Nanobody mutations against an RloB family protein

The target is an RloB family protein from Bacteroidaceae, possibly a single domain of it.

Target sequence: MNSANRLALVQKAINIKEQERQRGRTYNQNWVVFDKDDFPENDFNSAILSARQNGFEVAYSNQAFEFWFLLHFNLYQGALHRSRYEKMLSTLLGFAYTKKSGVSSKMFNALFLKQEQAINHAKTIMKQFDGNNPAQQESSTTVYRLVEELNNFL

Starting nanobody: QVQLVESGGGLVQPGGSLRLSCAASGITFSGRSVGWYRQAPGKQRELVARSGSDGTTIYADSVKGRFTISRDNDKSTVYLQMNSLKPEDTAVYYCNIFIYYGKVLLLLSSWGQGTQVTVSS

Folding the sequences together gives this model.
Amino acid sequence: MNSANRLALVQKAINIKEQERQRGRTYNQNWVVFDKDDFPENDFNSAILSARQNGFEVAYSNQAFEFWFLLHFNLYQGALHRSRYEKMLSTLLGFAYTKKSGVSSKMFNALFLKQEQAINHAKTIMKQFDGNNPAQQESSTTVYRLVEELNNFL
Amino acid sequence: QVQLVESGGGLVQPGGSLRLSCAASGITFSGRSVGWYRQAPGKQRELVARSGSDGTTIYADSVKGRFTISRDNDKSTVYLQMNSLKPEDTAVYYCNIFIYYGKVLLLLSSWGQGTQVTVSS
């Protein structure tokens, strides 16, 4: 089978969940988190479908997770190529951000109080799409659903 | 089956104290992020305090200086010491465990059923 990296990642998550079940551990919430990045459209879409069919919720970002960070500051409708994300984010934060450096304590503090704003921006963007082809829904993120589930689970 | 059981809630007068406990079965808290959330009637659930896997703690602004999160990994128990309680602290308090497998970006989470805290004269 000619699986791309996103589908292979989902298969690994399925295996870990089964290993946990065999040890007597099951969980209320089971999430996989991944980016579209440069992966083929059918790999990205198939990974989302496979994860959902296997009992996972999916928090995806098209094109990259940093789009979720950008939404903490502004509403960004329309396509933004991920090559712009690091520079834009560094400008908004007032200090350098790179994907390699990850999220520092300084960055966490800068974003923490803007979480509700980010959720609202992400929801506004998702209303523009019908949900049938996530790979074509640029730029977007469903990370807000994960954040809502962690904050608002009932 | 991972189960979290909260206890220690009750009715208390303003200015009083309570200590909440959350006992886990089927899992340990060592190396994992655990926290307390609360939900008041008609409001969304909010973070109260969280103890990260690296020992860092985060508190909501509304409880800083009054609430303290701690854990006893040997007993698989996390605590929330609540001092100087106010009527605004009235809520159902929930315990949460969060497990992250960064290599595959997998997130697993479980919640308890909650314990009621009521602060009223």

The site comprises the target's strand from Asn28 to Val33, the loop before it, and helical surfaces around Ile16 and Leu150. Numbering is sequential along each chain, without an antibody scheme. All structures and binding effects here are computed, not measured. Mutations always refer to the binder, and each candidate is compared with the baseline, the best design so far.

As a result of p.Tyr101Val + p.Ser110Arg, predicted affinity is lost. In CDR3, Tyr101 lies against target Ile16 and hydrogen-bonds to Glu20, while Ser110 bonds to the backbone of target Asn28. Valine lacks the hydroxyl and arginine may be too bulky, but the variant has no reliable pose to separate these effects.

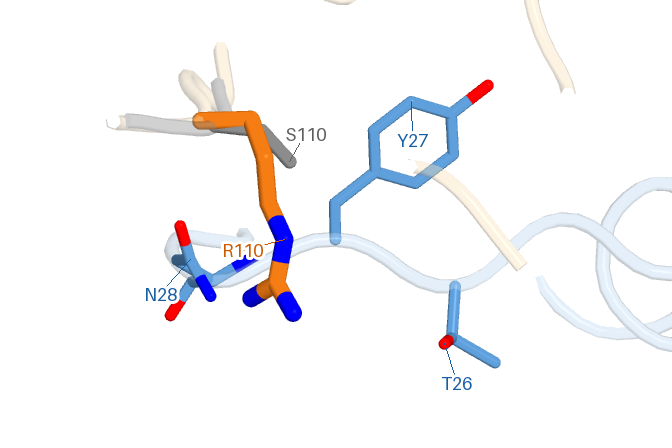
p.Ser110Arg overlaid on the earlier pose near target Thr26, Tyr27 and Asn28, with the old side chain gray, the new one orange and target residues blue. The close-ups each come from a single predicted structure, whose polar contacts are dashed; a bond that most other predictions lack is treated as absent in the text.

Upon p.Leu106Asp, the modelled complex forms less readily. This CDR3 leucine sits against target Ala13, Ile16 and Phe56. No dependable pose emerges, plausibly because burying a charge in that nonpolar patch is costly.

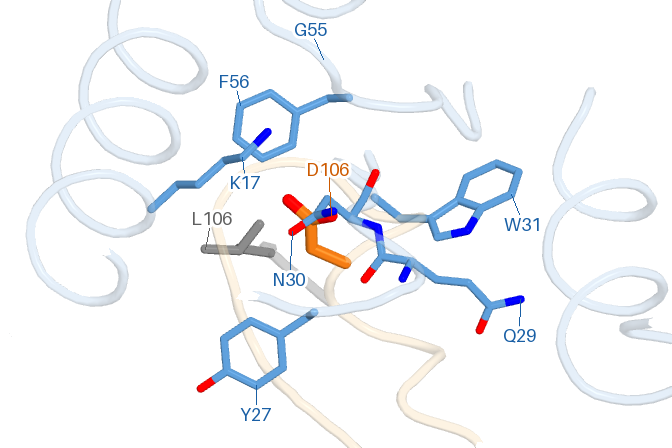
p.Leu106Asp overlaid on the earlier pose near target Lys17, Trp31 and Phe56.

The binder carrying p.Ile27Glu + p.Ser109Met is predicted to outperform the baseline and replaces it. In CDR1, Glu27 exchanges packing on target Arg25 and Tyr27 for a salt bridge with Arg25. In CDR3, Met109 keeps the backbone bonds to target Asn28 and Gln29, and trades serine's side-chain bond for packing on Gln29 and Leu150. Either mutation could be responsible.

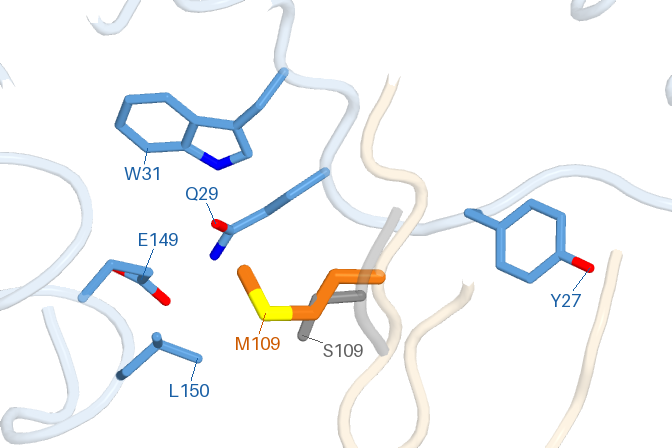
p.Ser109Met beside target Gln29, Glu149 and Leu150.

With p.Arg32Phe + p.Val104Leu in place, computed binding stays about level. In CDR1, Phe32 removes a positive charge near target Arg25 but swaps a hydrogen bond to target Tyr27 for packing, changes that may cancel. In CDR3, Leu104 touches target Lys12 and Ile16 as valine does. The baseline stands.

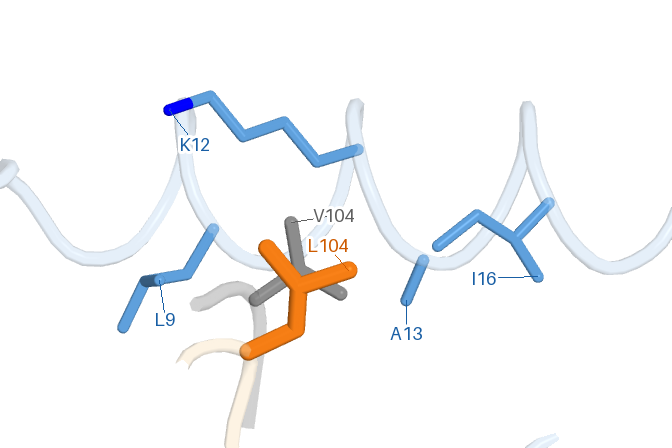
p.Val104Leu beside target Lys12 and Ile16.

Against the baseline, the p.Glu27Ile + p.Phe98Arg + p.Met109Ser variant roughly ties on predicted affinity and is not kept. The pose shifts, with Ile27 resting on target Arg25 and Ser109 bonding to target Gln29 but leaving Leu150. In CDR3, Arg98 replaces a phenylalanine without steady contact and reaches target Leu150 through packing and a bond to its backbone, perhaps compensating for methionine.

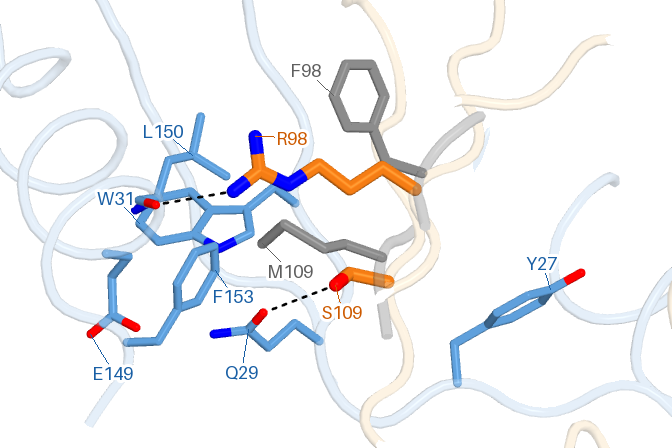
p.Met109Ser + p.Phe98Arg near target Gln29, Glu149 and Leu150.

As a result of p.Gly26Lys + p.Arg32Tyr + p.Leu105Phe, predicted affinity is gained, and this becomes the baseline. Tyr32 keeps the hydrogen bond to target Tyr27 without placing a like charge beside Arg25. In CDR3, Phe105 retains leucine's backbone pairing with target Val33 and its packing on Leu9, Val33 and Phe34, and also reaches Met1. Neither residue at CDR1 position 26 makes steady contact. Charge relief and broader packing may both help.

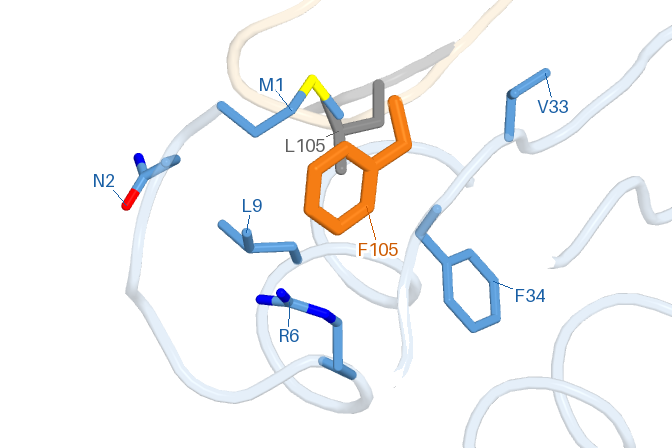
p.Leu105Phe among target Met1, Leu9, Val33 and Phe34.

Upon p.Met109Asn, the complex is expected to form less readily. Asparagine bonds to target Glu149 but gives up packing on Gln29 and Leu150 and the backbone pairing with Gln29. The pose shifts, suggesting that methionine helps keep CDR3 aligned with the target strand.

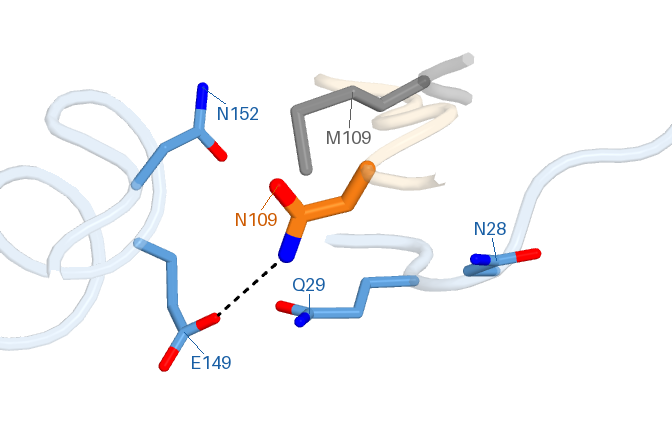
p.Met109Asn near target Asn28, Gln29 and Glu149, with the old binder overlaid on the new pose.

The binder carrying p.Phe98Leu + p.Leu107Phe + p.Met109Pro underperforms the baseline in predicted binding. CDR3 positions 107 and 109 lose their backbone bonds to the target strand as the pose moves. Phe107 leaves target Trp31 for Ile16, Tyr27, Asn30 and Phe56, Pro109 rests on target Tyr27, and Leu98 only grazes target Leu150. Proline has no backbone NH to donate, which may contribute.

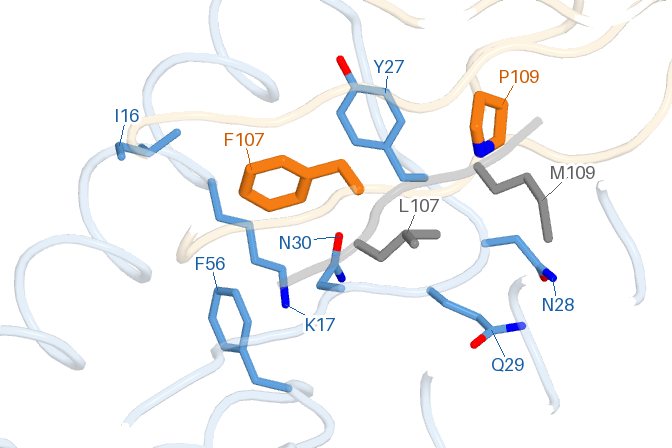
p.Leu107Phe + p.Met109Pro near target Ile16, Tyr27, Asn30 and Phe56, with the old binder overlaid on the new pose.

With p.Ile58Val in place, modelled binding stays about level. Both residues at this CDR2 position pack on target Phe108, so the extra carbon seems dispensable. The baseline keeps isoleucine.

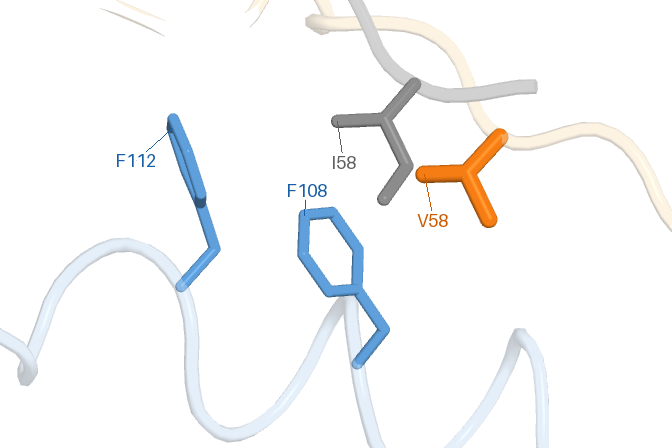
p.Ile58Val beside target Phe108 and Phe112.

Against the baseline, the p.Met109Ser variant loses on predicted affinity. Serine only brushes target Asn28 and Gln29, the pose shifts, and binder Val2 loses its backbone pairing with target Thr26. This isolates methionine's value here; the earlier tie with serine had other mutations present, including Arg98.

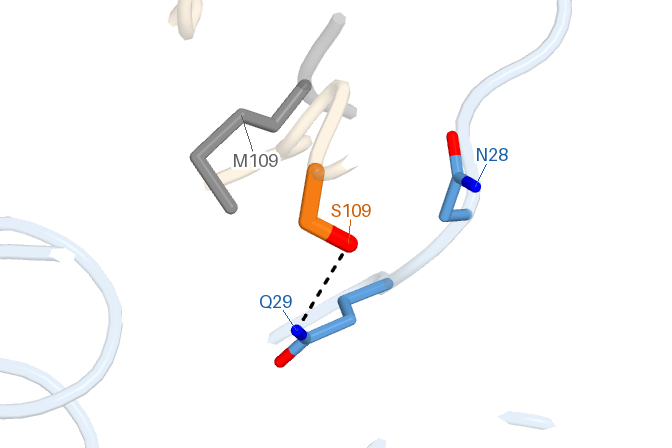
p.Met109Ser near target Asn28 and Gln29, with the old binder overlaid on the new pose.

As a result of p.Asn96Ser + p.Leu106Asn, much predicted affinity is lost, and no trustworthy pose remains. Asn96 in CDR3 scarcely reaches target Leu150, so the likelier cause is an amide replacing leucine against target Ala13, Ile16 and Phe56, echoing the aspartate result.

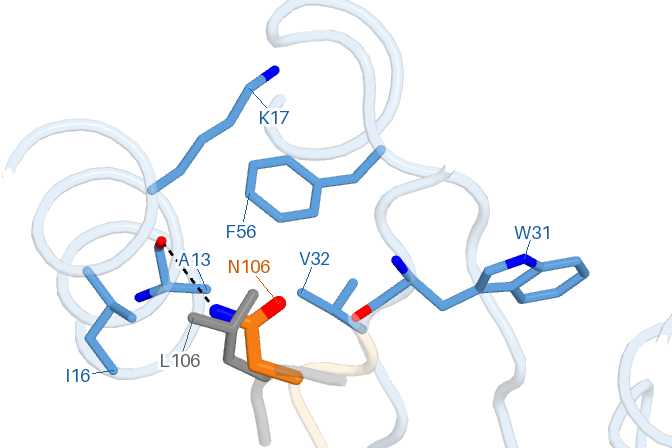
p.Leu106Asn near target Ala13, Ile16 and Phe56.

Upon p.Phe105Ile + p.Leu106Thr, the modelled complex forms about as readily, and the baseline stays. Ile105 keeps its backbone pairing and packing with target Val33, while Thr106 retains only target Ala13. Binder Tyr37 and Phe98 pick up target Leu150, possibly offsetting the smaller side chains. Threonine's methyl group and strand-favoring branched shape may explain why it is tolerated despite its polarity.

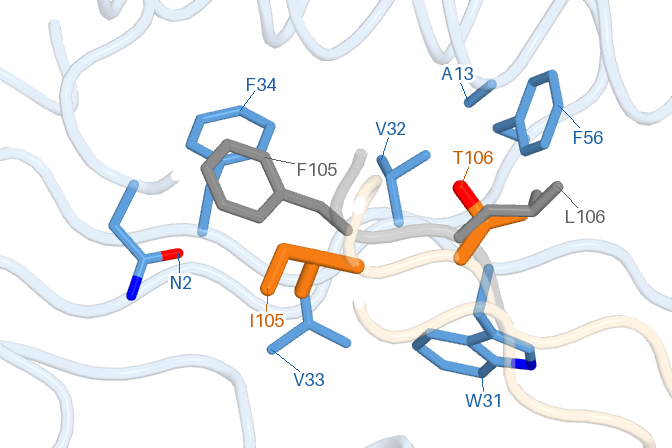
p.Phe105Ile + p.Leu106Thr near target Ala13, Val33 and Phe34.

The binder carrying p.Leu108Ile is predicted to fall far below the baseline. Leu108 in CDR3 packs on target Tyr27 and Asn30, whereas the variant cannot be placed reliably. Isoleucine is similarly hydrophobic but branches nearer the backbone, so shape probably matters here.

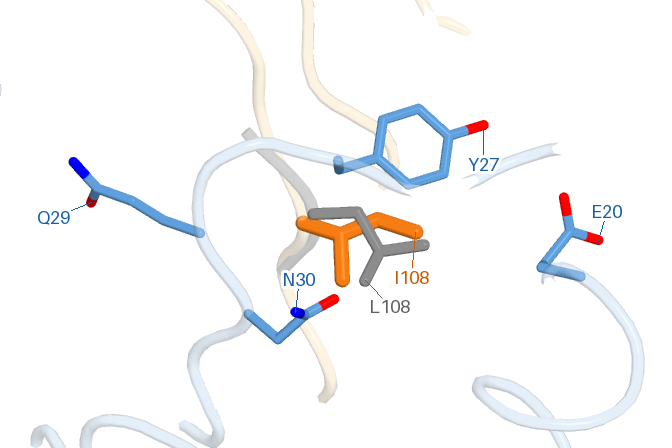
p.Leu108Ile near target Glu20, Tyr27 and Asn30.

With p.Ile58Tyr + p.Gly102Leu + p.Phe105Leu in place, computed binding falls. Tyr58 leaves target Phe108 and just skims Phe112. Leu102 in CDR3 loses glycine's faint contact with target Met1, and Leu105 holds target Val33 but not Met1, Leu9 or Phe34. Ile105 shed the same contacts in a tie, so that loss may not be the whole cause.

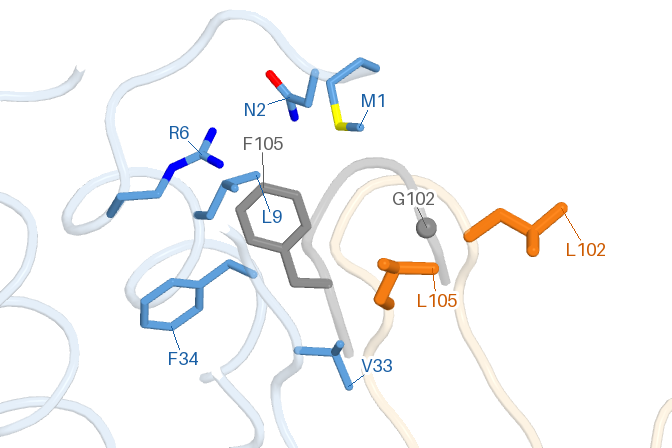
p.Phe105Leu + p.Gly102Leu near target Met1, Leu9, Val33 and Phe34.

Against the baseline, the p.Glu27Ile variant wins on predicted affinity and is carried forward. Packing on target Arg25 replaces the salt bridge. An exposed ion pair may be worth less than nonpolar contact along arginine's side chain. This also suggests that Met109 drove the earlier joint gain, although neighboring binder residues have since changed.

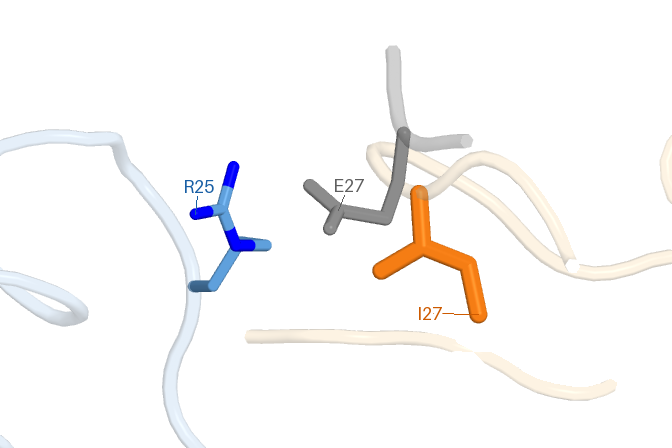
p.Glu27Ile beside target Arg25.

As a result of p.Ile27Lys + p.Ile99Leu + p.Val104Ile, predicted affinity is lost. Lys27 makes no steady contact, perhaps repelled by target Arg25. In CDR3, Leu99 is as marginal against target Tyr27 as isoleucine and also brushes Glu20, while Ile104 leaves target Lys12 and grazes Val33. Lysine is a plausible but unisolated cause.

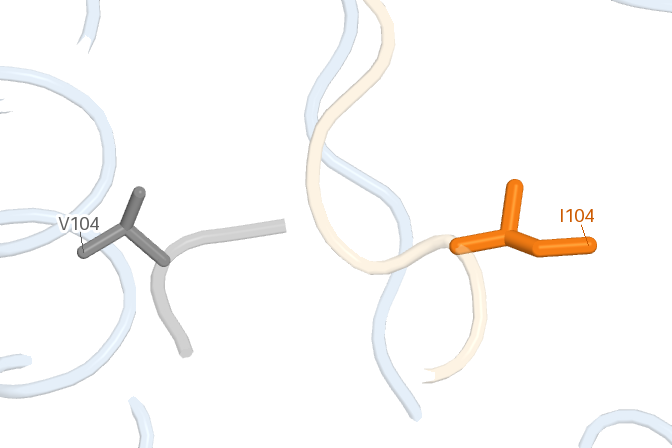
p.Val104Ile with the old binder overlaid on the new pose and no target residue close enough to draw.

Upon p.Ile99Thr + p.Val104Ile + p.Leu106Val, the modelled complex forms more readily, giving a new baseline. Thr99 remains marginal at target Tyr27, Ile104 trades target Lys12 for light contact with Val33 and Leu146, and Val106 keeps only target Ala13. These contacts do not explain the gain. Valine's preference for strands may help settle CDR3, where Phe105 now reaches target Val32 and Leu108 reaches target Glu20.

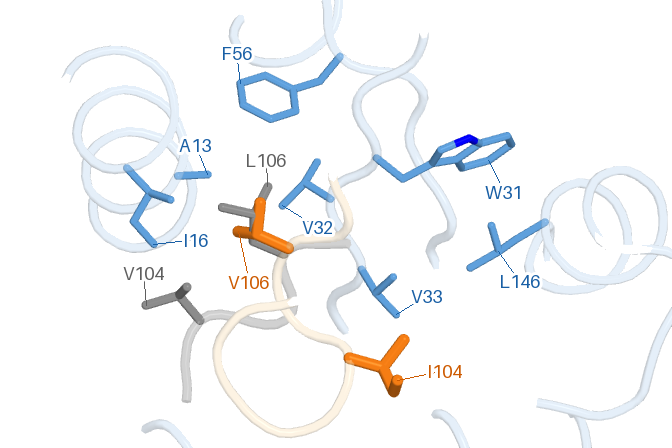
p.Leu106Val + p.Val104Ile near target Ala13, Val33 and Leu146.

The binder carrying p.Ile58Val + p.Ile104Glu + p.Leu108Asn underperforms the baseline in predicted binding. Position 58 has no steady contact either way, and Glu104 packs on target Lys12 and Ile16. Asn108 stays on target Tyr27 and hydrogen-bonds to Asn30, but loses packing on Glu20 and Asn30. Binder Phe105 also leaves target Lys12, Ala13 and Val32 for Val33. The polar replacements seem not to repay the lost packing.

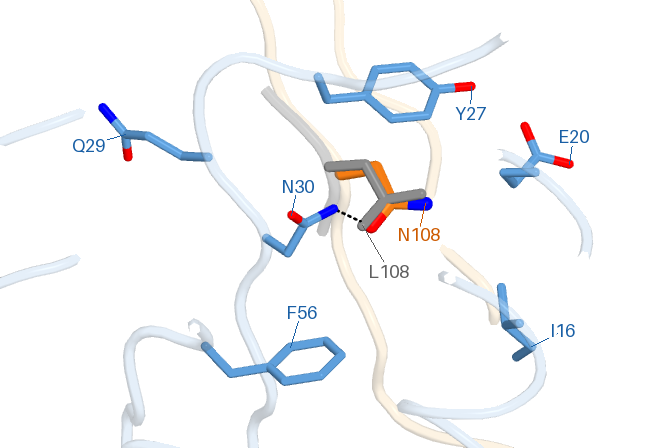
p.Leu108Asn near target Glu20, Tyr27 and Asn30.

The best design overall carries p.Gly26Lys + p.Arg32Tyr + p.Ile99Thr + p.Val104Ile + p.Leu105Phe + p.Leu106Val + p.Ser109Met. It has a confidently modelled interface and is predicted to bind far better than the starting nanobody.

Final sequence: QVQLVESGGGLVQPGGSLRLSCAASKITFSGYSVGWYRQAPGKQRELVARSGSDGTTIYADSVKGRFTISRDNDKSTVYLQMNSLKPEDTAVYYCNIFTYYGKIFVLLMSWGQGTQVTVSS

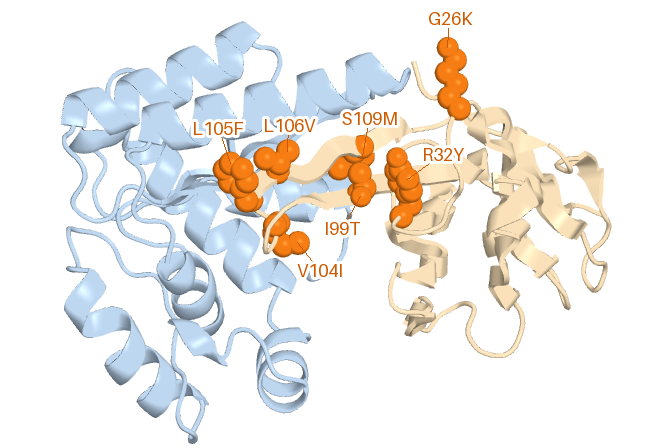
The final complex, with the target pale blue, the binder pale orange and side chains that differ from the start as orange spheres.

The predictions favor a CDR3 whose positions 105, 107 and 109 pair backbone to backbone with target Val33, Trp31, Gln29 and Asn28, supported by nonpolar side chains. They favor phenylalanine at 105, though isoleucine ties in one combination, valine or leucine at 106 against target Ala13, leucine at 107 and 108, and methionine at 109 against target Gln29 and Leu150. Binder Tyr101 and Ser110 keep their hydrogen bonds to target Glu20 and Asn28. In CDR1, the preferred residues are isoleucine at 27 against target Arg25 and tyrosine at 32 against target Tyr27, while framework Tyr37, Arg45 and Trp111 engage target Glu149 and Leu150.

The clearest changes to avoid are aspartate at binder position 106, isoleucine at 108, and serine or asparagine alone at 109. Lysine at 27, asparagine at 106 or 108, phenylalanine at 107 and proline at 109 are also suspect, though each is predicted to weaken binding only in combination with other mutations.